Biochemist: A phenylalanine on the target's helix stands out, with a glutamine, a tryptophan, a tyrosine and an arginine from the binder gathered around it. The target is a DUF1508 domain-containing protein from Methylobacterium, possibly just one domain of it, and the binder is a 93-residue helical minibinder.

Target: MRFDISEDSSGLWFWTLIDDRSGAVICSPVRFRTQVQAYADIAAFKASVSGAGILVGPTPRRGGSGGPSGQLGLL

Starting binder: SDEEEEVEILRQFPGLSARELKEGIREVKDELGEDADELEKLLDKVMRADNKYLRQWMKRAAYVIIKLAKKGKKERARKILRRAKRTVRRALS

Predicted starting complex, target first:
Amino acid sequence: MRFDISEDSSGLWFWTLIDDRSGAVICSPVRFRTQVQAYADIAAFKASVSGAGILVGPTPRRGGSGGPSGQLGLL
Amino acid sequence: SDEEEEVEILRQFPGLSARELKEGIREVKDELGEDADELEKLLDKVMRADNKYLRQWMKRAAYVIIKLAKKGKKERARKILRRAKRTVRRALS
């Protein structure tokens, strides 16, 4: 499994997740103005799948505004 | 810019469950009409898939679509929905 970063014809950046075993291709849901932003989103996405954000505070998620408390991947 | 707004929304994703996301989709039915029903069906389909990356990807995409719709950015929300439909079709075929 690997991530690629590419620039589209409009000069916007996106990442693609390629699963070598299944050949599945998943492109980032949004476009980025810079390559650095795309790279940062790869890191955030990987962390959200693995649940690495356990250190987030106690703010309730239900009905709340977005914020740093919303981590996924907790078993 | 629209791109920067979408990136910021995505950064702020609070890790909602599929149930919470479905509630959010239903809250934007007035804004998105039948596209809200399509998004809910797509989310249900993906959550049954045996692909944790696709499941998490779909939750993040749904959140962006919901937030854009709540901000009145209907065409941007529909653009991301079209992208999500293509991505899911490709990933599950």
């Amino acid at each position: 499994m690997r991530f690629d970063i590419s620039e589209d014809s409009s000069g916007l950046w996106f990442w693609t997740l390629i699963d070598d075993r299944s050949g599945a291709v998943i492109c980032s849901p949004v476009r980025f103005r810079t390559q650095v932003q795309a790279y940062a989103d790869i890191a955030a996405f990987k962390a959200s799948v693995s649940g690495a954000g356990i250190l987030v505070g106690p703010t309730p998620r239900r009905g709340g505004s977005g914020g740093p408390s919303g981590q996924l991947g907790l078993l | 810019s629209d791109e920067e707004e979408e990136v910021e929304i995505l950064r702020q994703f609070p890790g909602l469950s599929a149930r919470e996301l479905k509630e959010g989709i239903r809250e934007v039915k007035d804004e998105l009409g039948e596209d809200a029903d399509e998004l809910e069906k797509l989310l249900d389909k993906v959550m049954r898939a045996d692909n944790k990356y696709l499941r998490q990807w779909m939750k993040r995409a749904a959140y962006v679509i919901i937030k854009l719709a709540k901000k009145g950015k209907k065409e941007r929300a529909r653009k991301i929905l079209r992208r999500a439909k293509r991505t899911v079709r490709r990933a599950l075929s």

How do they meet?

Structural biologist: The structures and binding outcomes here are all computed predictions, not experimental measurements. That phenylalanine is the target's Phe45. Binder helix 4 lies across it and the strand residues Ile26 and Cys27. Helix 5 also meets that strand, and helix 1 covers the target loop from Pro29 to Arg33. Each mutant is compared with the incumbent, the best design so far.

Biochemist: What does E6Y do in helix 1?

Structural biologist: It is expected to hurt badly. Binder Glu6 rests against target Val30, and so does the tyrosine, so the contacts leave the loss unexplained.

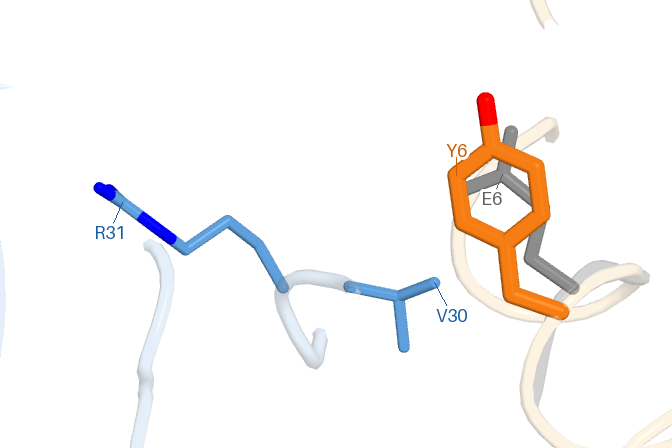
E6Y beside target Val30 and Arg31, with the old side chain gray, the new one orange and target residues blue. Throughout, dashed lines are the polar contacts of just the one model drawn; the text goes by what most predictions agree on, which may be fewer bonds.

Biochemist: And R83A, in helix 5?

Structural biologist: The calculation strongly disfavors it. Binder Arg83 lies against target Pro29 and hydrogen-bonds to its backbone. Alanine is short and cannot form that bond, and the binder has no reliable placement. Arginine's reach seems to outweigh any repulsion from nearby target Arg31.

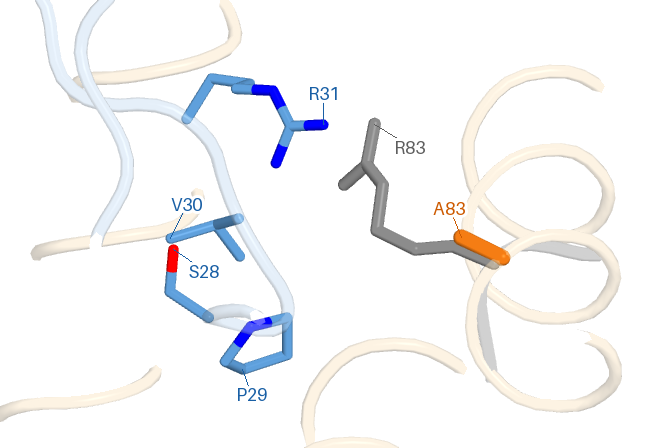
R83A overlaid on the earlier pose, with target Pro29, Val30 and Arg31.

Biochemist: What about L10T, Y63H and A91Q together?

Structural biologist: The predicted effect is strongly negative. Binder Leu10 covers target Val30, whereas Tyr63 has no lasting contact and Ala91 only grazes target Ala24 and Ile26. Losing the leucine's hydrophobic surface could matter, but the mutant's position is uncertain and no edit can be singled out.

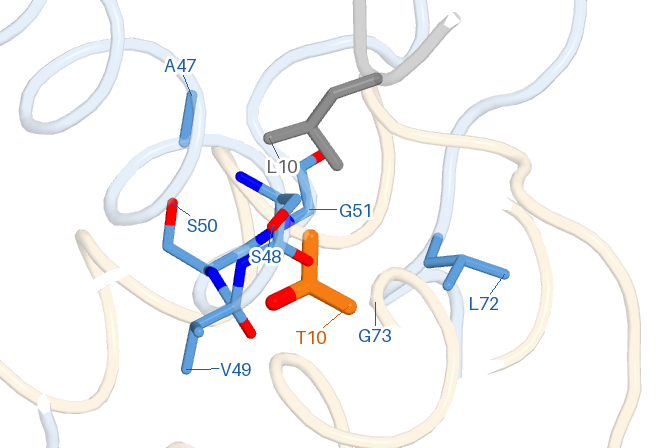
L10T overlaid on the earlier pose, with target Ser48, Val49 and Ser50.

Biochemist: Suppose E6Y comes with L10N and T87W.

Structural biologist: That is predicted to weaken binding greatly, and no dependable complex emerges. Asparagine is a polar partner for target Val30, and tryptophan is far bulkier than binder Thr87, which sits on target Ile26. E6Y already fares poorly alone, so the other two cannot be judged.

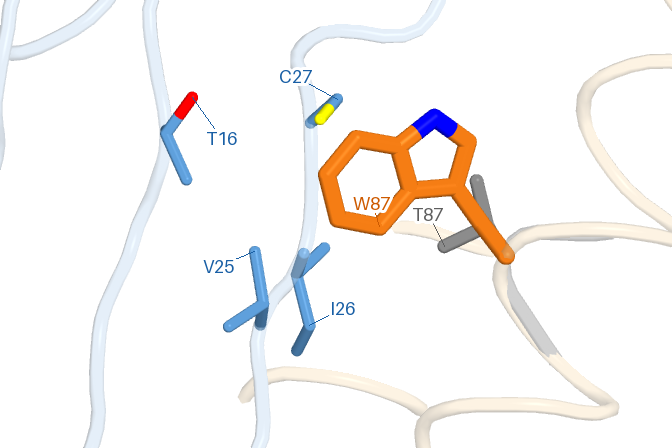
T87W overlaid on the earlier pose, with target Val25, Ile26 and Cys27.

Biochemist: How do L10F, R83H and T87L fare?

Structural biologist: They are heavily disfavored by the calculation. The original side chains touch target Val30, Pro29 and Ile26, respectively, and the replacements find no settled arrangement. Shortening Arg83 may contribute, but the three effects are inseparable.

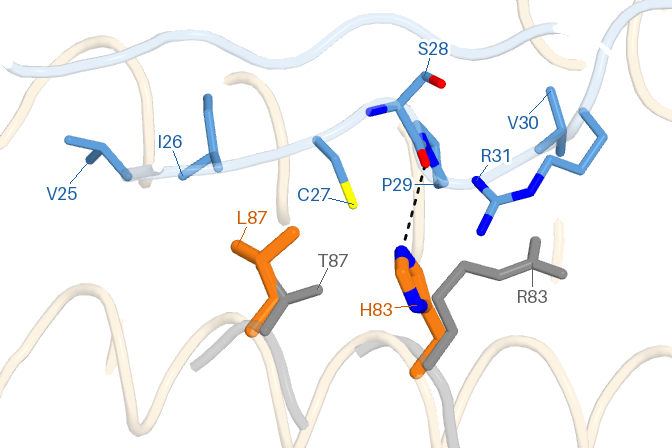
R83H and T87L with target Ile26, Cys27, Pro29 and Arg31.

Biochemist: And T87D alone?

Structural biologist: It is expected to help, and this mutant becomes the incumbent. Binder Asp87 keeps threonine's contact with target Ile26 and adds a hydrogen bond to the Cys27 backbone. A carboxylate suits an exposed backbone NH, which may explain the gain. The binder also shifts: its Ala61 now meets target Pro29, Arg83 stops resting on that proline, and Arg90 bonds to the backbone of target Val25.

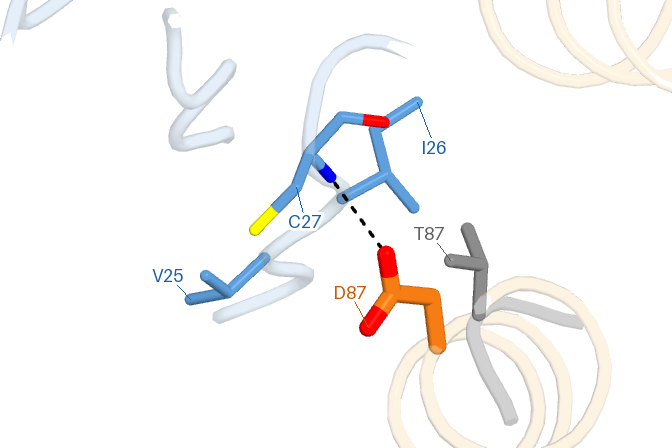
T87D with target Val25, Ile26 and Cys27.

Biochemist: With Asp87 in place, what do K45R, Q56I and W57F do?

Structural biologist: The predicted effect is about neutral, so the incumbent stays. Binder position 45 makes no stable contact either way. Ile56 keeps glutamine's neighbors but cannot hydrogen-bond to target Ser48. Phe57 still covers target Ile26 and Phe45, while giving up tryptophan's Pro29 contact and Cys27 backbone bond. Binder Leu10 picks up Pro29, Ala61 leaves it, and Arg83 and Arg90 lose their backbone bonds. In this combination, a hydrophobic ring at 57 appears sufficient.

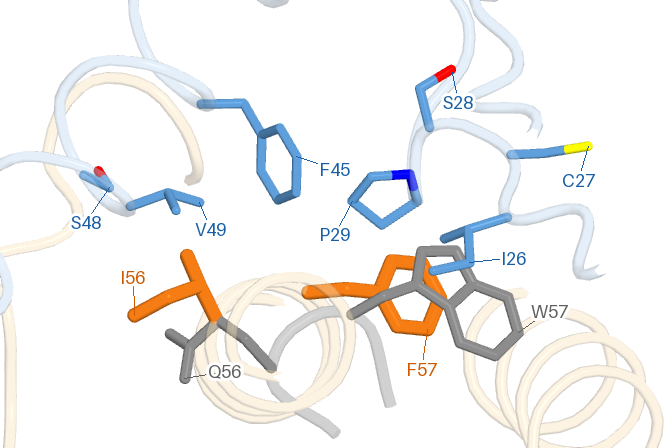
W57F and Q56I with target Ile26, Cys27, Pro29, Phe45 and Ser48.

Biochemist: What about W57N?

Structural biologist: Binding is predicted to weaken sharply. Binder Trp57 spans target Ile26, Pro29 and Phe45, and with asparagine the model cannot place the binder convincingly. A small polar group presumably leaves that hydrophobic hollow unfilled.

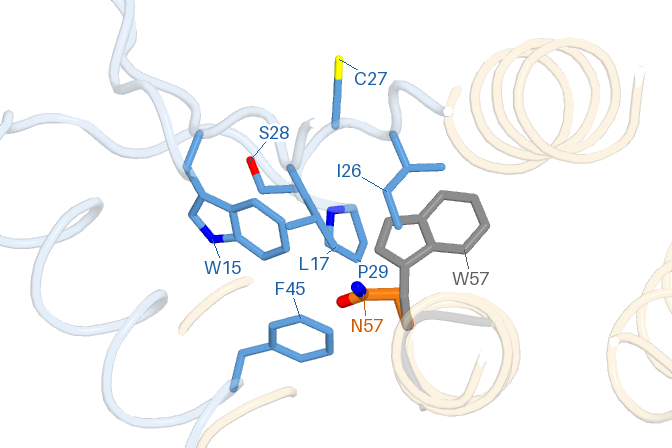
W57N overlaid on the earlier pose, with target Ile26, Pro29 and Phe45.

Biochemist: And Q56I by itself?

Structural biologist: The calculation neither favors nor disfavors it, and it is not kept. The binder moves, and Ile56 touches target Ala52 as well as Phe45, Ser48 and Val49. The extra nonpolar contact may offset the lost hydrogen bond to Ser48.

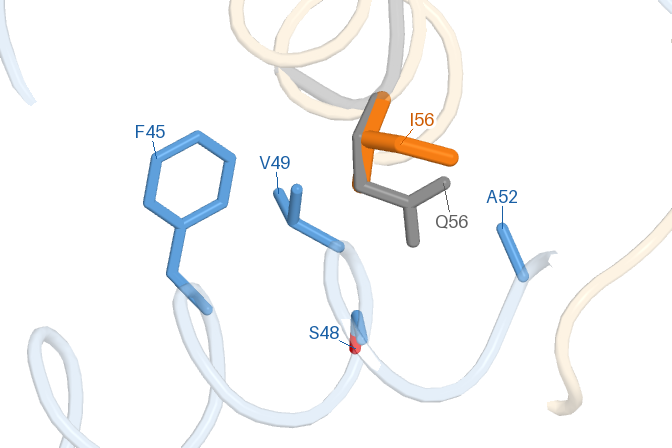
Q56I with target Phe45, Ser48, Val49 and Ala52, the old binder overlaid on the new pose.

Biochemist: What happens with L10K, L54Y and W57L?

Structural biologist: They are expected to hurt severely. A charge replaces the leucine on target Val30, a larger ring replaces the leucine on target Ile26, and binder position 57 loses its aromatic surface. Any of these could account for the lack of a credible docking position.

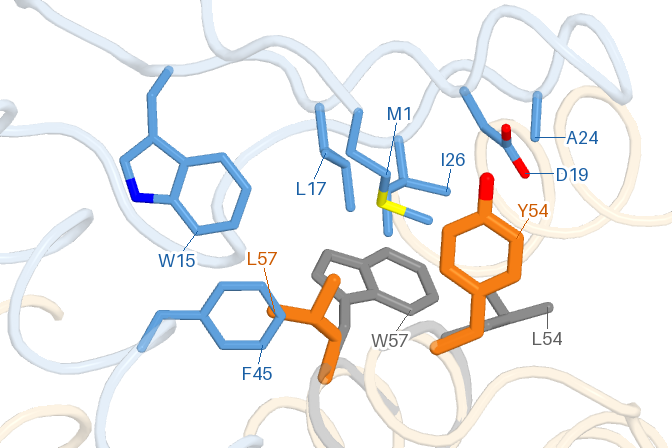
W57L and L54Y overlaid on the earlier pose, with target Leu17, Ile26 and Phe45.

Biochemist: How about E4Q, near the start of helix 1?

Structural biologist: Predicted binding is essentially unchanged, and the incumbent stands. Binder Glu4 forms a salt bridge with target Arg33, while glutamine hydrogen-bonds to target Gln37 instead. One polar partner seems about as good as the other.

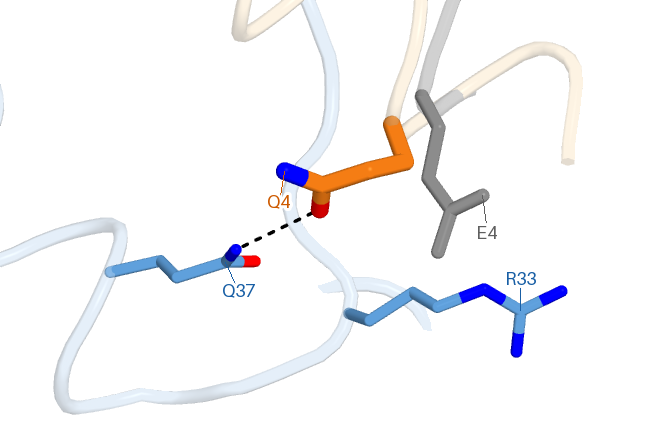
E4Q with target Arg33 and Gln37.

Biochemist: And R60L, in helix 4?

Structural biologist: Its predicted effect is large and negative. Binder Arg60 lies against target Phe45 and forms a salt bridge with Asp41. Leucine is hydrophobic but has no charge to offer, which may be why the complex becomes poorly defined.

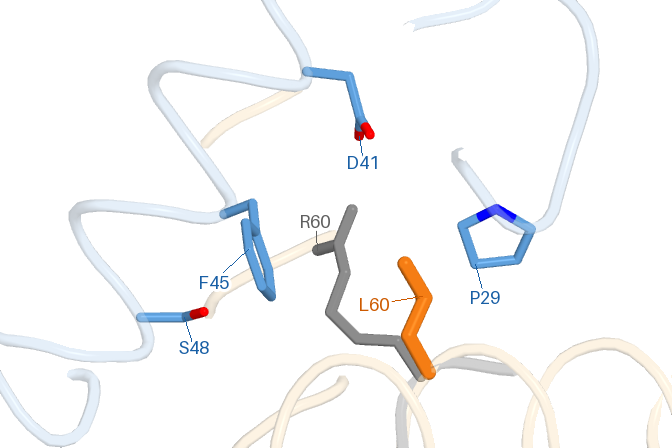
R60L overlaid on the earlier pose, with target Asp41 and Phe45.

Biochemist: What of E4L, V7P and N51H?

Structural biologist: The calculation disfavors them by a wide margin. Binder Leu4 touches target Arg33 without the salt bridge, Pro7 keeps valine's contact with target Phe32, and His51 gains a hydrogen bond to target Asp19. Binder Ala61 and Arg83 both lose their hold on target Pro29. Since E4Q tolerates losing the salt bridge, proline distorting helix 1 is a plausible cause, though it is not isolated.

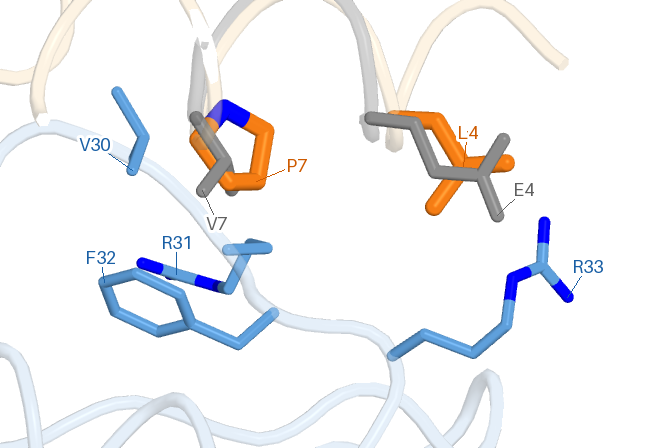
V7P and E4L with target Phe32 and Arg33.

Biochemist: Take Y53W, W57H and I80F.

Structural biologist: That trio is predicted to weaken binding substantially, leaving no trustworthy pose. Binder Tyr53 fits among target Met1, Leu17, Phe45 and Val49, where tryptophan might be crowded. Histidine at 57 is smaller and more polar than tryptophan or phenylalanine, and binder Ile80 only brushes target Pro29 and Val30. The blame cannot be divided.

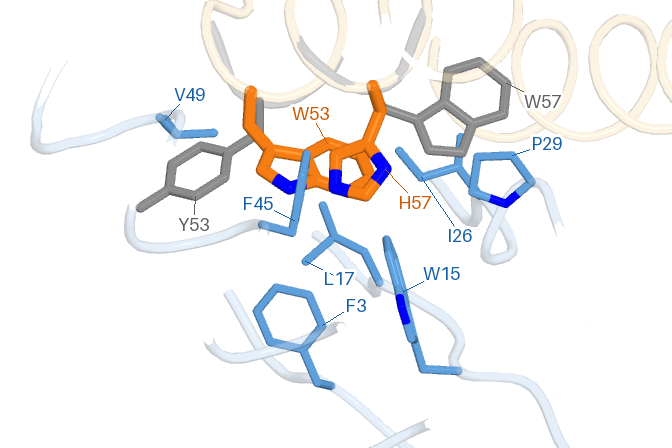
Y53W and W57H overlaid on the earlier pose, with target Leu17, Ile26, Phe45 and Val49.

Biochemist: And Y53M with I80L and R83Q?

Structural biologist: They are expected to hurt. Binder Met53 keeps tyrosine's partners and adds target Phe3, while Leu80 remains marginal. Gln83 has no persistent contact, so the bond to the target Pro29 backbone goes, as does binder Gln56's bond to target Ser48. Losing the arginine is a candidate cause, consistent with R83A but unproven.

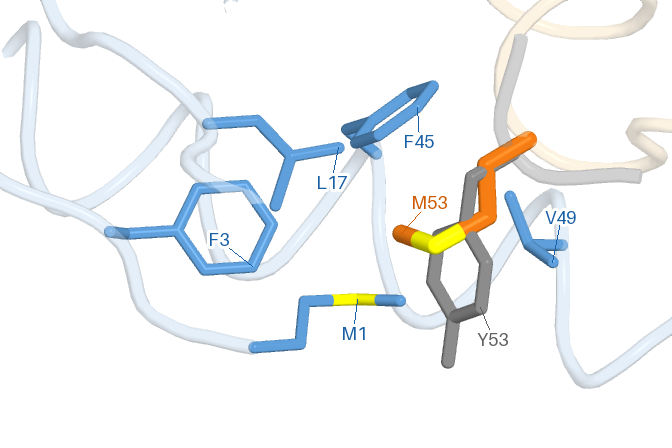
Y53M with target Met1, Phe3, Leu17, Phe45 and Val49.

Biochemist: What does E3M do?

Structural biologist: The predicted effect is negative. Binder Glu3 touches only target Leu12, whereas methionine also reaches Arg31, Phe32 and Arg33. However, the binder shifts, and its Arg83 and Arg90 lose their backbone hydrogen bonds. Extra contact at one end may come at the expense of fit elsewhere.

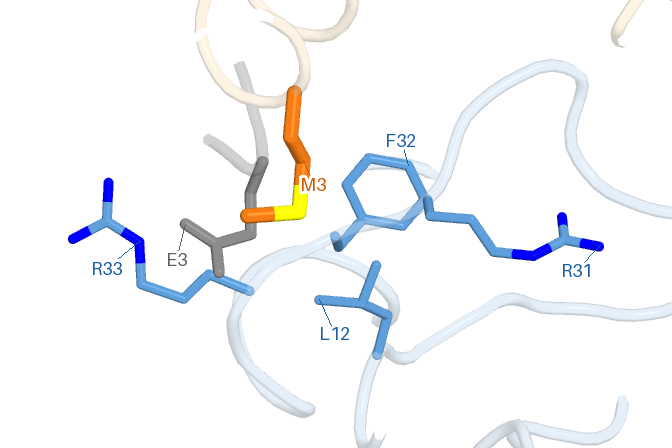
E3M with target Leu12, Arg31, Phe32 and Arg33.

Biochemist: How does R60Y fare?

Structural biologist: It is strongly disfavored by the calculation, and the binder's placement is unresolved. Tyrosine could in principle lie against target Phe45, but like leucine it cannot form a salt bridge with Asp41. Both results suggest that arginine's charge and reach matter.

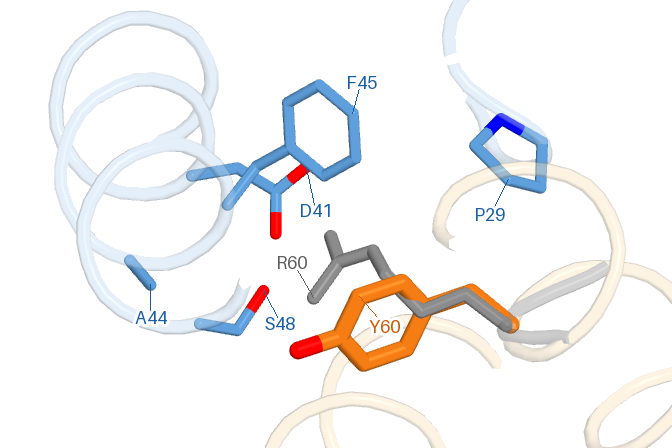
R60Y overlaid on the earlier pose, with target Asp41 and Phe45.

Biochemist: What about P14N, N51K and Q56I?

Structural biologist: Together they are predicted to strengthen binding, and all three enter the incumbent. Binder loop position 14 stays off the target. Lys51 lightly touches target Asp19, as asparagine does, and also Ser22; its charge may suit that aspartate. Ile56 rests on target Phe45 and Val49, leaving Ser48. Binder Lys52 gains a hydrogen bond to the target Val49 backbone, and Tyr53 leaves Phe45 and bonds to Asp19. Q56I alone is neutral, so the gain probably involves the other edits or the combination.

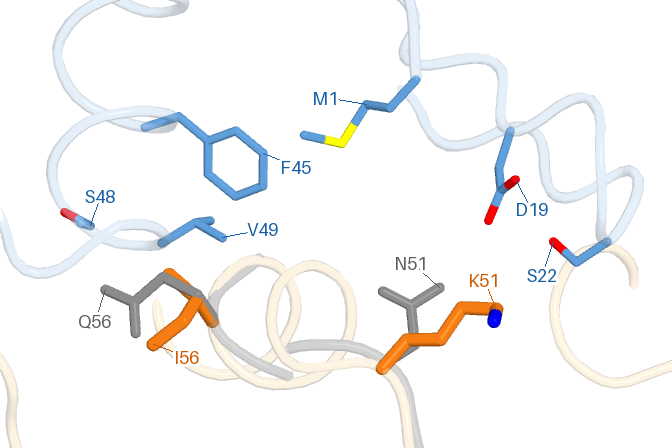
Q56I and N51K with target Asp19, Ser22, Phe45 and Val49.

Biochemist: And K52F on that background?

Structural biologist: It is expected to make little difference, and is not kept. Binder Phe52 still touches target Val49 but lacks lysine's hydrogen bond to its backbone. That bond appears dispensable, or the ring compensates.

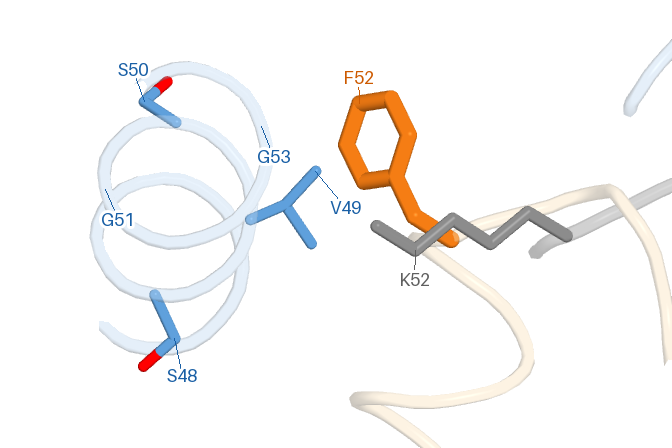
K52F with target Ser48, Val49 and Ser50.

Biochemist: Which design comes out best overall?

Structural biologist: The one carrying T87D, P14N, N51K and Q56I. It is predicted to bind far better than the start, with a confidently modelled interface.

Final binder: SDEEEEVEILRQFNGLSARELKEGIREVKDELGEDADELEKLLDKVMRADKKYLRIWMKRAAYVIIKLAKKGKKERARKILRRAKRDVRRALS

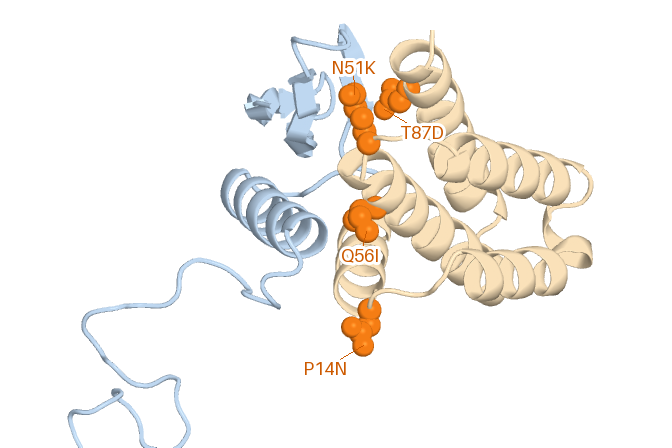
The final complex, with the target pale blue, the binder pale orange and side chains that differ from the start as orange spheres.

Biochemist: So what does this target want from a binder?

Structural biologist: The predictions favor a large hydrophobic ring at binder position 57, over target Ile26 and Phe45, and arginine at 60 to pair with target Asp41. They favor aspartate at 87 for the target Cys27 backbone, and keeping Arg83 beside the loop holding Pro29 and Arg31. Binder Leu10 on target Val30, Leu54 on Ile26 and Tyr53 near Leu17 and Asp19 complete the interface, though these are only ever changed alongside other positions. Binder positions 4, 52 and 56 tolerate some variation.

The predictions argue against a small polar residue at 57, leucine or tyrosine at 60, alanine at 83, and tyrosine at 6 or methionine at 3. Proline within helix 1 is suspect too, and a side chain that touches more of the target does not necessarily improve predicted binding.